A minibinder against an ArsR-type helix-turn-helix domain

An arginine stands out from one helix of the target, an HTH arsR-type domain-containing protein from Pseudomonadota. It offers a binder both a positive charge and a long flank to lie against. Further along that helix, small and nonpolar side chains lead to an aspartate. All structures and binding effects described here were computed, and none was measured.

Target sequence: MATKKPTPSAAKAKPVAKKSAAVKKPAAKKTPAKSVKASPNDAQKGSDLDEMFDLAAETFRVMSAPMRLKIINCLCTEEKNVGQLLEEIDTTQPNMSQHLNTLFKSKILGRRREGVQIYYRIINERVVTLCRAVCTQIAIDSDIAHE

Starting binder, 79 residues: NLGRRPVSRRRARRIKRRIMRMLTNDEDLIDEVLREFDRKFDRMLRRTGNEEKDEITYDELFPIAMEMHDIFDYLVANQ

Computed backbone of the complex, before any changes:
């Protein structure tokens, strides 16, 4: 006796056309108003630090959507395909796919193909740790407030 | 100073169970994690001399709750 499974409803497809003319910006050299000569190591260290904060800010930006946090939570213990995620998260397939692509392009998720299915997994485990720390503190704070 | 307020074992387990239910619907797995939570709670009580009150502070609860995520990951990986 076969068990019926509900199929996620078809969502309106929203194609995102990526047709744009590239507009080149000419590089403009700006002269600093005042500068203190730095050693080569100090200049390299400053550039490395700026790059680190840029990458961190991008990670936080990608994490700043409730839907993406729900996806990370669902994937923390095992890889899942889109159908499995839609069983746990109430959203449409196009919306899920958009968020999965954002997480994939940001290197938070990896993916593999198995037949016609694509399975996503977390490859940046530090993102899971950050989500868990914030959610744990929120749960604790919520309990204090209801005392 | 809110983190220095006491929290009973019962309330701490309720907080952690709520967190665990965000991760899994497997009640047997949740119960296994909570047994490890109880062991960590007991250790903290002995370390702080609060065994008779059966209470720790909220600041002391946070690291225990975070350790339980590691235990959860271990149990899932070894199913």
């Amino acid at each position: 006796m076969a068990t019926k499974k509900p199929t996620p409803s078809a969502a309106k497809a929203k194609p995102v056309a990526k047709k744009s003319a590239a507009v080149k910006k000419p590089a403009a050299k700006k002269t600093p108003a005042k500068s203190v000569k730095a050693s080569p190591n100090d200049a390299q260290k400053g550039s490395d630090l700026d790059e680190m904060f840029d990458l961190a800010a991008e990670t936080f930006r990608v994490m700043s959507a409730p839907m993406r946090l729900k996806i990370i939570n669902c994937l923390c213990t095992e890889e899942k395909n889109v159908g499995q995620l839609l069983e746990e998260i109430d959203t449409t397939q196009p919306n899920m796919s958009q968020h999965l692509n954002t997480l994939f392009k940001s290197k938070i998720l990896g993916r593999r193909r198995e037949g016609v299915q694509i399975y996503y997994r977390i490859i940046n485990e530090r993102v899971v740790t950050l989500c868990r720390a914030v959610c744990t503190q929120i749960a604790i704070d919520s309990d204090i407030a209801h005392e | 100073n809110l983190g220095r307020r006491p929290v009973s074992r019962r309330r701490a387990r309720r907080i952690k169970r709520r967190i665990m239910r965000m991760l899994t619907n497997d009640e047997d797995l949740i119960d296994e994690v909570l047994r490890e939570f109880d062991r960590k709670f007991d250790r903290m009580l002995r370390r702080t001399g609060n065994e008779e009150k059966d209470e720790i502070t909220y600041d002391e609860l946070f690291p225990i709750a975070m350790e339980m995520h590691d235990i959860f990951d271990y149990l899932v990986a070894n199913q």

In the starting model, the binder's third helix laid Y58, L61, F62 and M66 along the target's surface from R132 to I144, while its H69 and D73 made polar contacts with the target's R132. From the binder's first helix, R11 and R14 formed salt bridges to the target's D143. Each variant was made from the best design so far, the incumbent, and compared with it. Replacements always refer to the binder.

Our model estimated that R11A/I15L/F62M diminished binding. It could not place the variant reliably, so the new contacts were unknown. Alanine could not reproduce R11's salt bridge to the target's D143, and methionine lacked the ring that F62 set against the target's A133, T136, Q137 and I140. Either loss may have mattered.

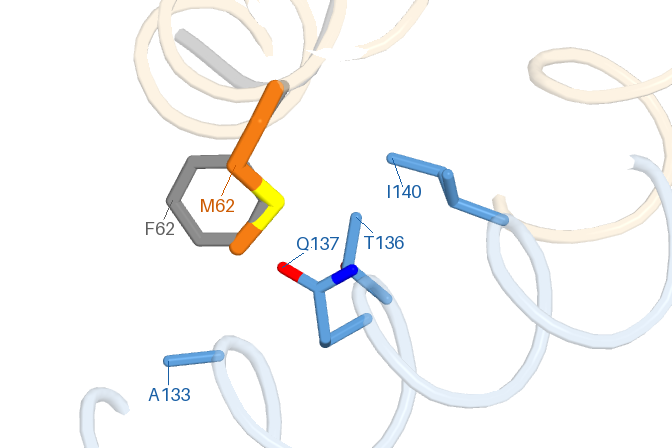
F62M beside the target's A133, T136, Q137 and I140, with the old side chain gray, the new one orange and target residues blue. Throughout, dashed lines are the polar contacts of just the one model drawn; the discussion ignores those that don't recur across predictions.

The R11Y/L61I/F62K variant was predicted to leave the binder much less able to bind. Again no dependable complex emerged. The replacements removed a positive charge facing the target's D143 and introduced one near its nonpolar I140, where L61 and F62 had rested. Both changes seemed chemically unfavorable.

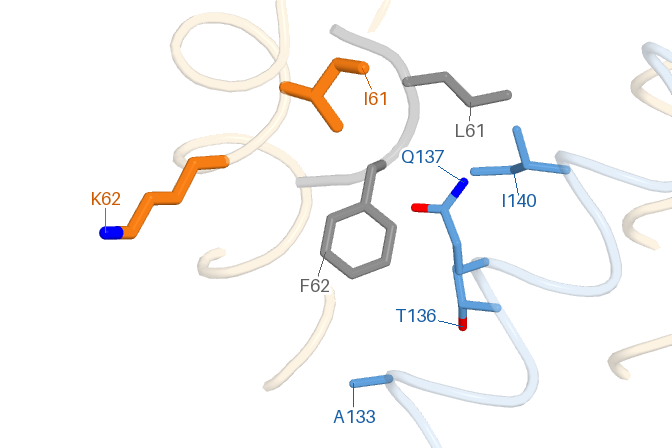
F62K and L61I laid onto the earlier pose, with the target's A133, T136, Q137 and I140.

Introducing L2F/I15V/A65E gave much looser predicted binding. The pose was uncertain. L2 had touched the target's I144, I15 its A139 and D143, and A65 had only grazed its T136. Glutamate may have been hard to accommodate in alanine's space, although its effect was not separated from the others.

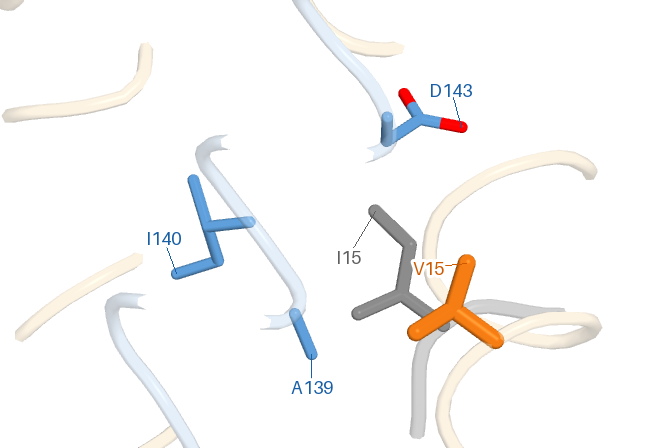
I15V laid onto the earlier pose, with the target's A139, I140 and D143.

I71Y probably improved binding, according to the model. Neither residue at this third-helix position kept contact with the target, so the interface offered no explanation. The variant became the incumbent.

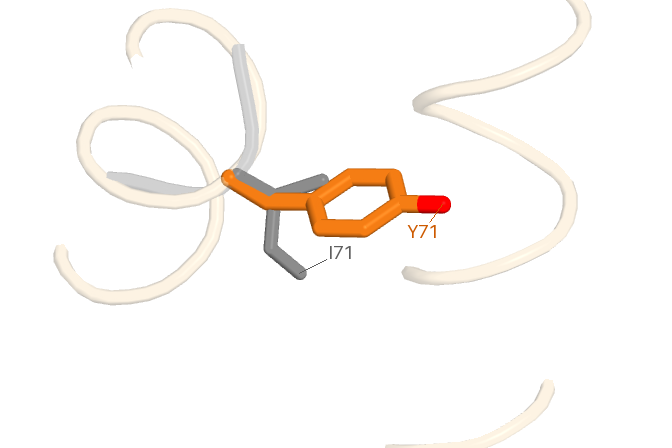
I71Y, with the old binder laid onto the new pose and no target residue close enough to draw.

Our model estimated that L23P greatly diminished binding. L23, in the loop after the first helix, had brushed the target's N73, C76, T77 and R132, and the variant had no trustworthy pose. Proline restricts the backbone, but such light contacts did not account for so large an effect.

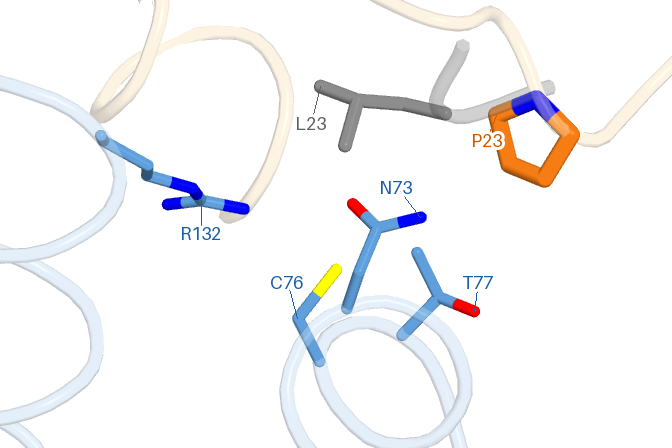
L23P laid onto the earlier pose, with the target's N73, C76, T77 and R132.

K16Q was expected to leave the binder better able to bind. It removed a positive charge from the first helix, yet neither lysine nor glutamine steadily touched the target, so any benefit was presumably indirect. It joined I71Y in the incumbent.

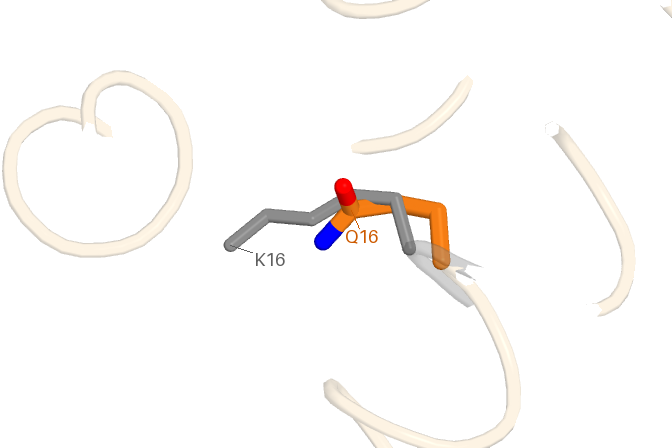
K16Q, with no target residue close enough to draw.

With R11K/R18Y/A65H introduced, predicted binding was looser. R11 had held both the side chain and the backbone of the target's D143, whereas K11 paired with the target's E147 instead. Y18 gained contact with the target's A139, and H65 with its T136 and I140. Meanwhile Y58 lost its hydrogen bond to the target's D143, and L61 and M66 lost contact with its I140 and T136 respectively. The new contacts apparently did not repay those losses.

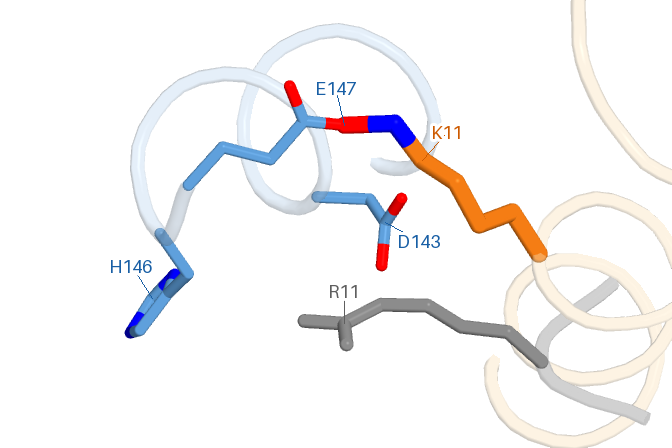
R11K beside the target's D143, H146 and E147.

R11F probably impaired binding severely, by the model's estimate. Phenylalanine only skimmed the target's D143, making neither the salt bridge nor the backbone hydrogen bond, and Y58's hydrogen bond to that aspartate also vanished. This single replacement suggested that the position needed arginine's charge and hydrogen-bond donors, for which bulk was no substitute.

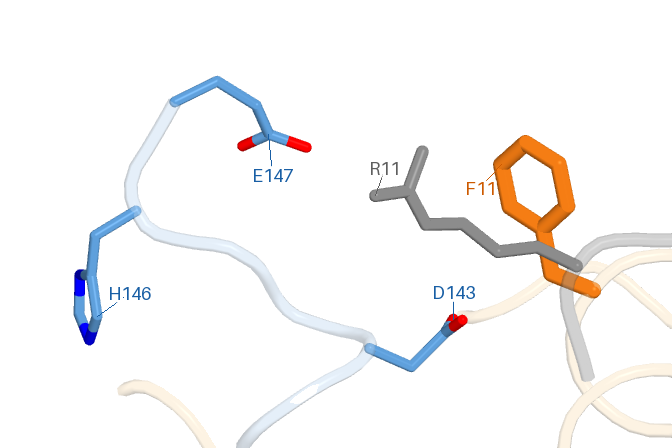
R11F beside the target's D143, H146 and E147.

Our model estimated that I15L/I19Y/D73R sharply diminished binding. L15 kept much the same neighbors, while Y19 left the target's T136 and A139 for its R132 and C135. The binder's R73 gave up the salt bridge to the target's R132, reaching its E125 and the backbone of its C76 instead. Contacts from the binder's L61, M66 and H69 also lapsed, suggesting that the third helix sat less well.

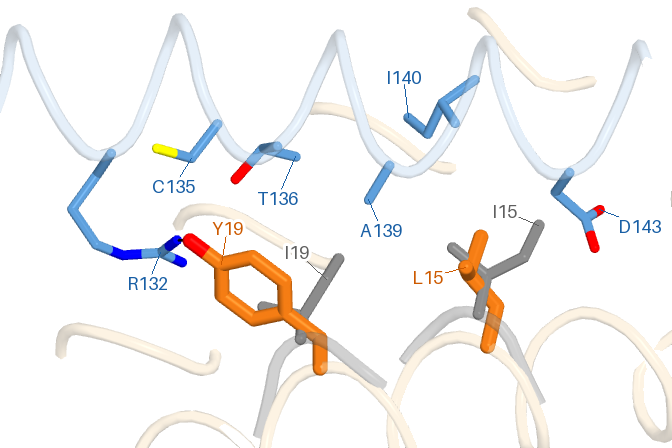
I15L and I19Y with the target's R132, C135, T136, A139, I140 and D143.

The R18F/L61P/F62K variant was predicted to be far less able to bind. No reliable arrangement was found. R18 had been peripheral, but L61 and F62 had both covered the target's I140. Proline could have disrupted the third helix, and lysine would have been costly to bury.

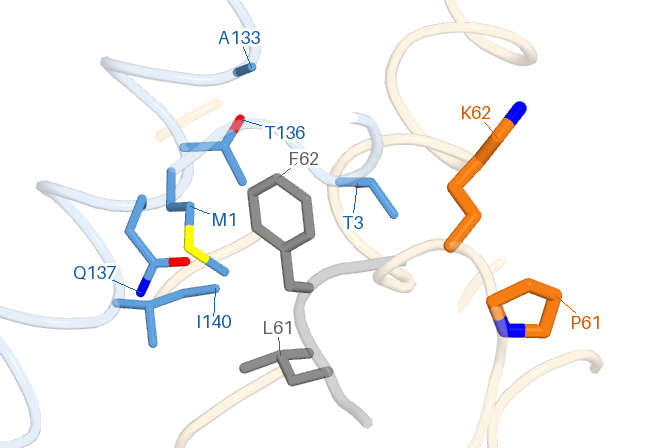
F62K and L61P laid onto the earlier pose, with target residues including A133, T136, Q137 and I140.

Introducing K40Q/A65S/H69E loosened predicted binding. Position 40 stayed clear of the target, and S65 touched it only lightly. E69 retained histidine's hydrogen bond to the target's T136 and exchanged the hydrogen bond to its R132 for a salt bridge. Those contacts looked favorable and did not explain the decline.

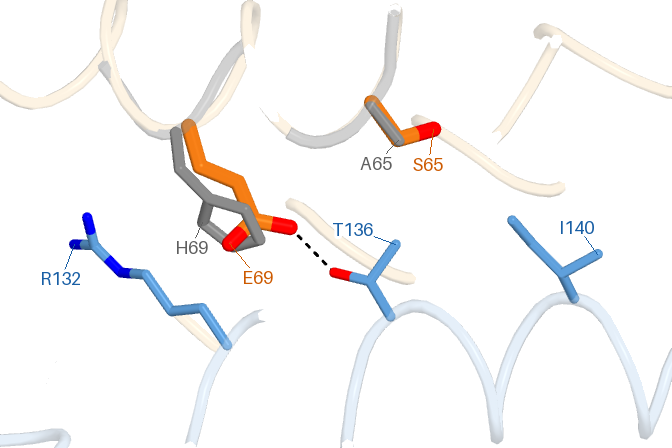
H69E and A65S with the target's R132, T136 and I140, the old binder laid onto the new pose.

R11K/Y58M/F62I probably impaired binding greatly in the model. The complex was too uncertain to read. Y58 had covered the target's I140 and I144 while hydrogen-bonding to its D143 and E147, a double role beyond methionine. The loss of F62's ring and R11's guanidinium group may have added to the cost.

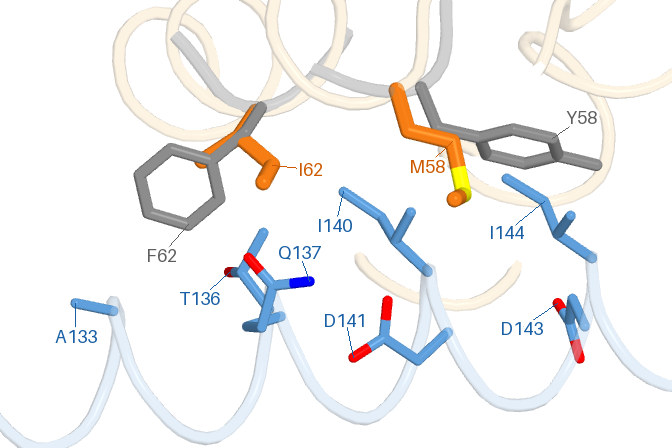
Y58M and F62I with target residues including T136, I140, D143 and I144.

Our model estimated that R14K/F62M/D73R greatly diminished binding. K14 lost a light touch on the target's D143, while M62 kept all of phenylalanine's neighbors. The binder's R73 again turned to the target's C76 and E125, and M66 and H69 again lost their hold on its T136. The recurrence pointed toward the charge reversal, though D73R was not tested alone.

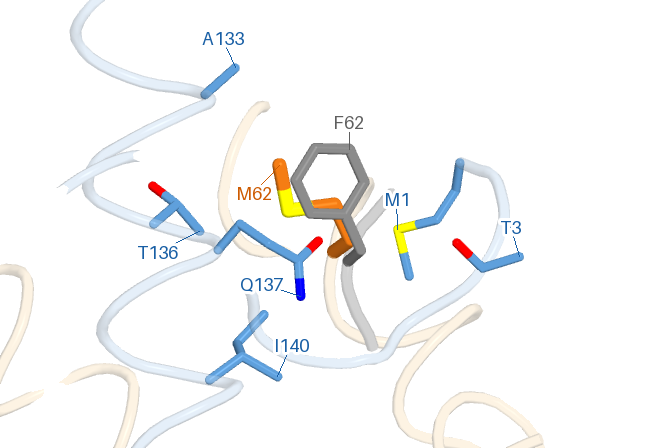
F62M with target residues including A133, T136, Q137 and I140.

I19W/H69Y/D73E was expected to leave the binder much less able to bind. The variant could not be placed with confidence. Tryptophan may have crowded the target's T136 and A139, where I19 had fitted, or the longer glutamate may have misaligned the salt bridge to its R132. No one replacement could be blamed.

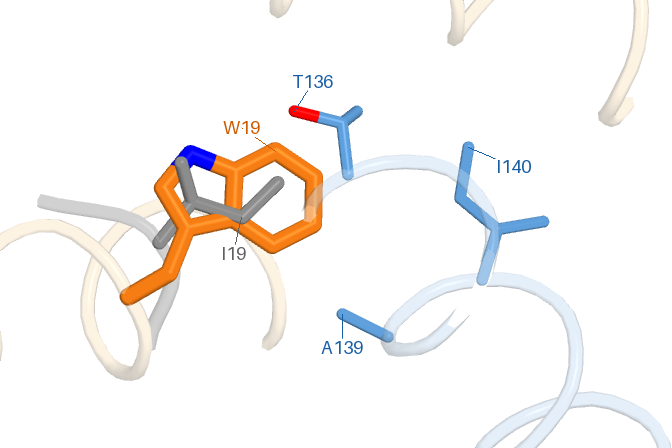
I19W beside the target's T136, A139 and I140.

With S8N/P63D/H69Y introduced, predicted binding was tighter. Positions 8 and 63 made no lasting target contact. Y69 lay against the target's R132 and kept the hydrogen bond to its T136, although histidine's hydrogen bond to R132 disappeared, as did contacts from the binder's L2, Y58 and M66. An aromatic ring suits an arginine's flank, and removing proline may have steadied the third helix, but the credit could not be divided. All three replacements entered the incumbent.

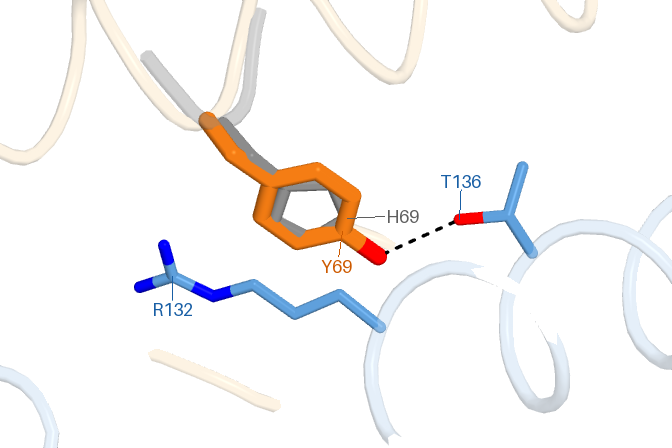
H69Y beside the target's R132 and T136.

E27D/D63P/Y69N probably impaired binding, the model suggested. Positions 27 and 63 lay off the interface, and N69 kept tyrosine's partners, the target's R132 and T136. The pose shifted, however. The binder's L2, L23 and Y58 gained contacts, but R11 and R14 lost bonds to the target's D143, and I19 left its T136. The smaller side chain at 69 or the restored proline could have been responsible.

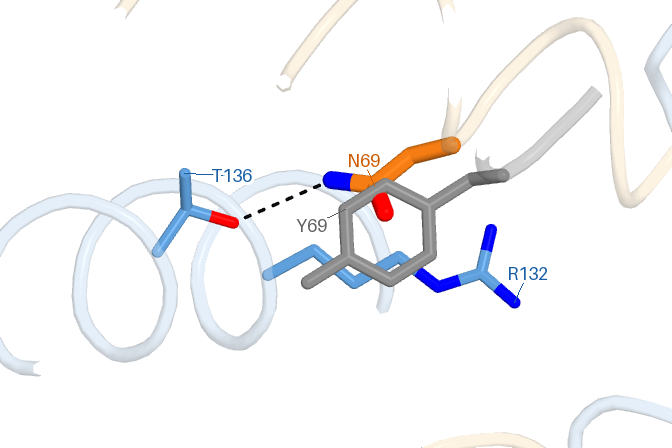
Y69N beside the target's R132 and T136.

Our model estimated that L23P/K40R/R43I boosted binding. P23 only grazed the target around N73 and R132, and the two second-helix replacements made no steady contact. The pose shifted, and the binder's I15, I19 and V76 each lost a contact, so the interface did not explain the gain. L23P alone had fared badly in an earlier incumbent, which suggested that its effect depended on the surrounding sequence. This variant became the incumbent.

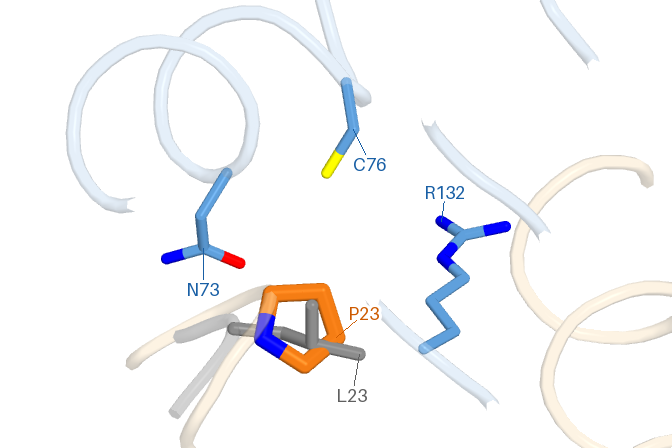
L23P beside the target's N73, C76 and R132.

Y69D was predicted to leave the binder far less able to bind. Aspartate still touched the target's R132 but formed no salt bridge, the hydrogen bond to the target's T136 was lost, and the pose moved. Tyrosine's reach and broad ring apparently served this site better than a short acid did.

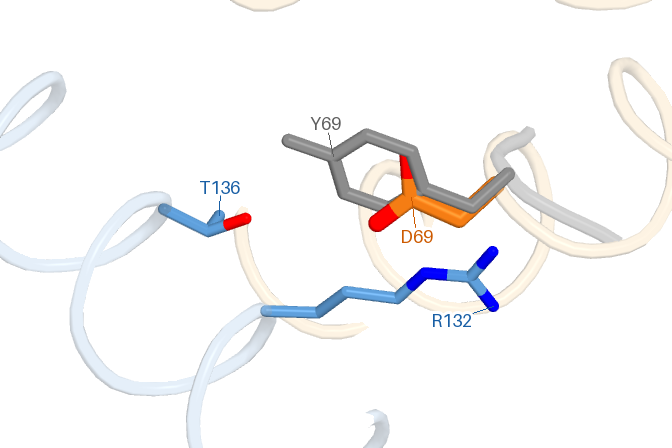
Y69D with the target's R132 and T136, the old binder laid onto the new pose.

The best design overall carried S8N/K16Q/L23P/K40R/R43I/P63D/H69Y/I71Y. Its predicted binding was far better than that of the start, and its interface was modelled with confidence. Of the replaced positions, only 69 made a firm contact with the target.

Final binder: NLGRRPVNRRRARRIQRRIMRMPTNDEDLIDEVLREFDRRFDIMLRRTGNEEKDEITYDELFDIAMEMYDYFDYLVANQ

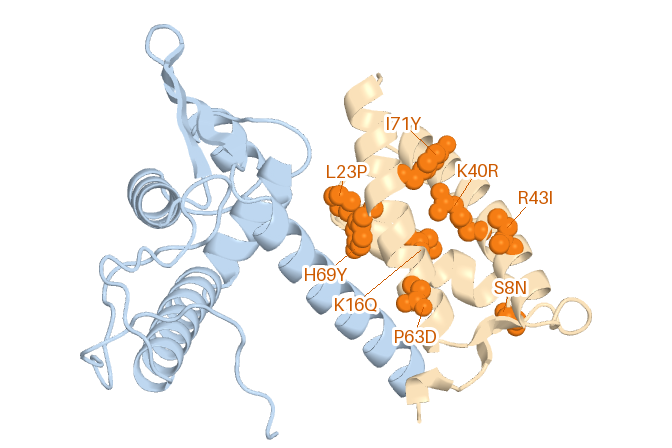
The final complex, with the target pale blue, the binder pale orange and side chains that differ from the start as orange spheres.

The predictions favored a binder with a nonpolar center and complementary charges at either end. At the target's D143 and E147, they favored arginine at binder position 11, supported in the final model by R5 and R18. Along the target's helix from A133 to I144, they kept the binder's Y58, L61, F62 and M66, with I15 nearby, while M22 and F72 reached the target's N73 and T77 respectively. At the target's R132, they favored aspartate at binder position 73 and tyrosine at 69, which also hydrogen-bonded to the target's T136.

The clearest things to avoid were phenylalanine at binder position 11 and aspartate at 69, each strongly disfavored alone. Arginine at 73, lysine at 62 and large aromatics at 19 were disfavored only in combinations, which made them weaker lessons. Positions away from the interface also deserved attention, since I71Y and K16Q each improved predicted binding without steadily touching the target.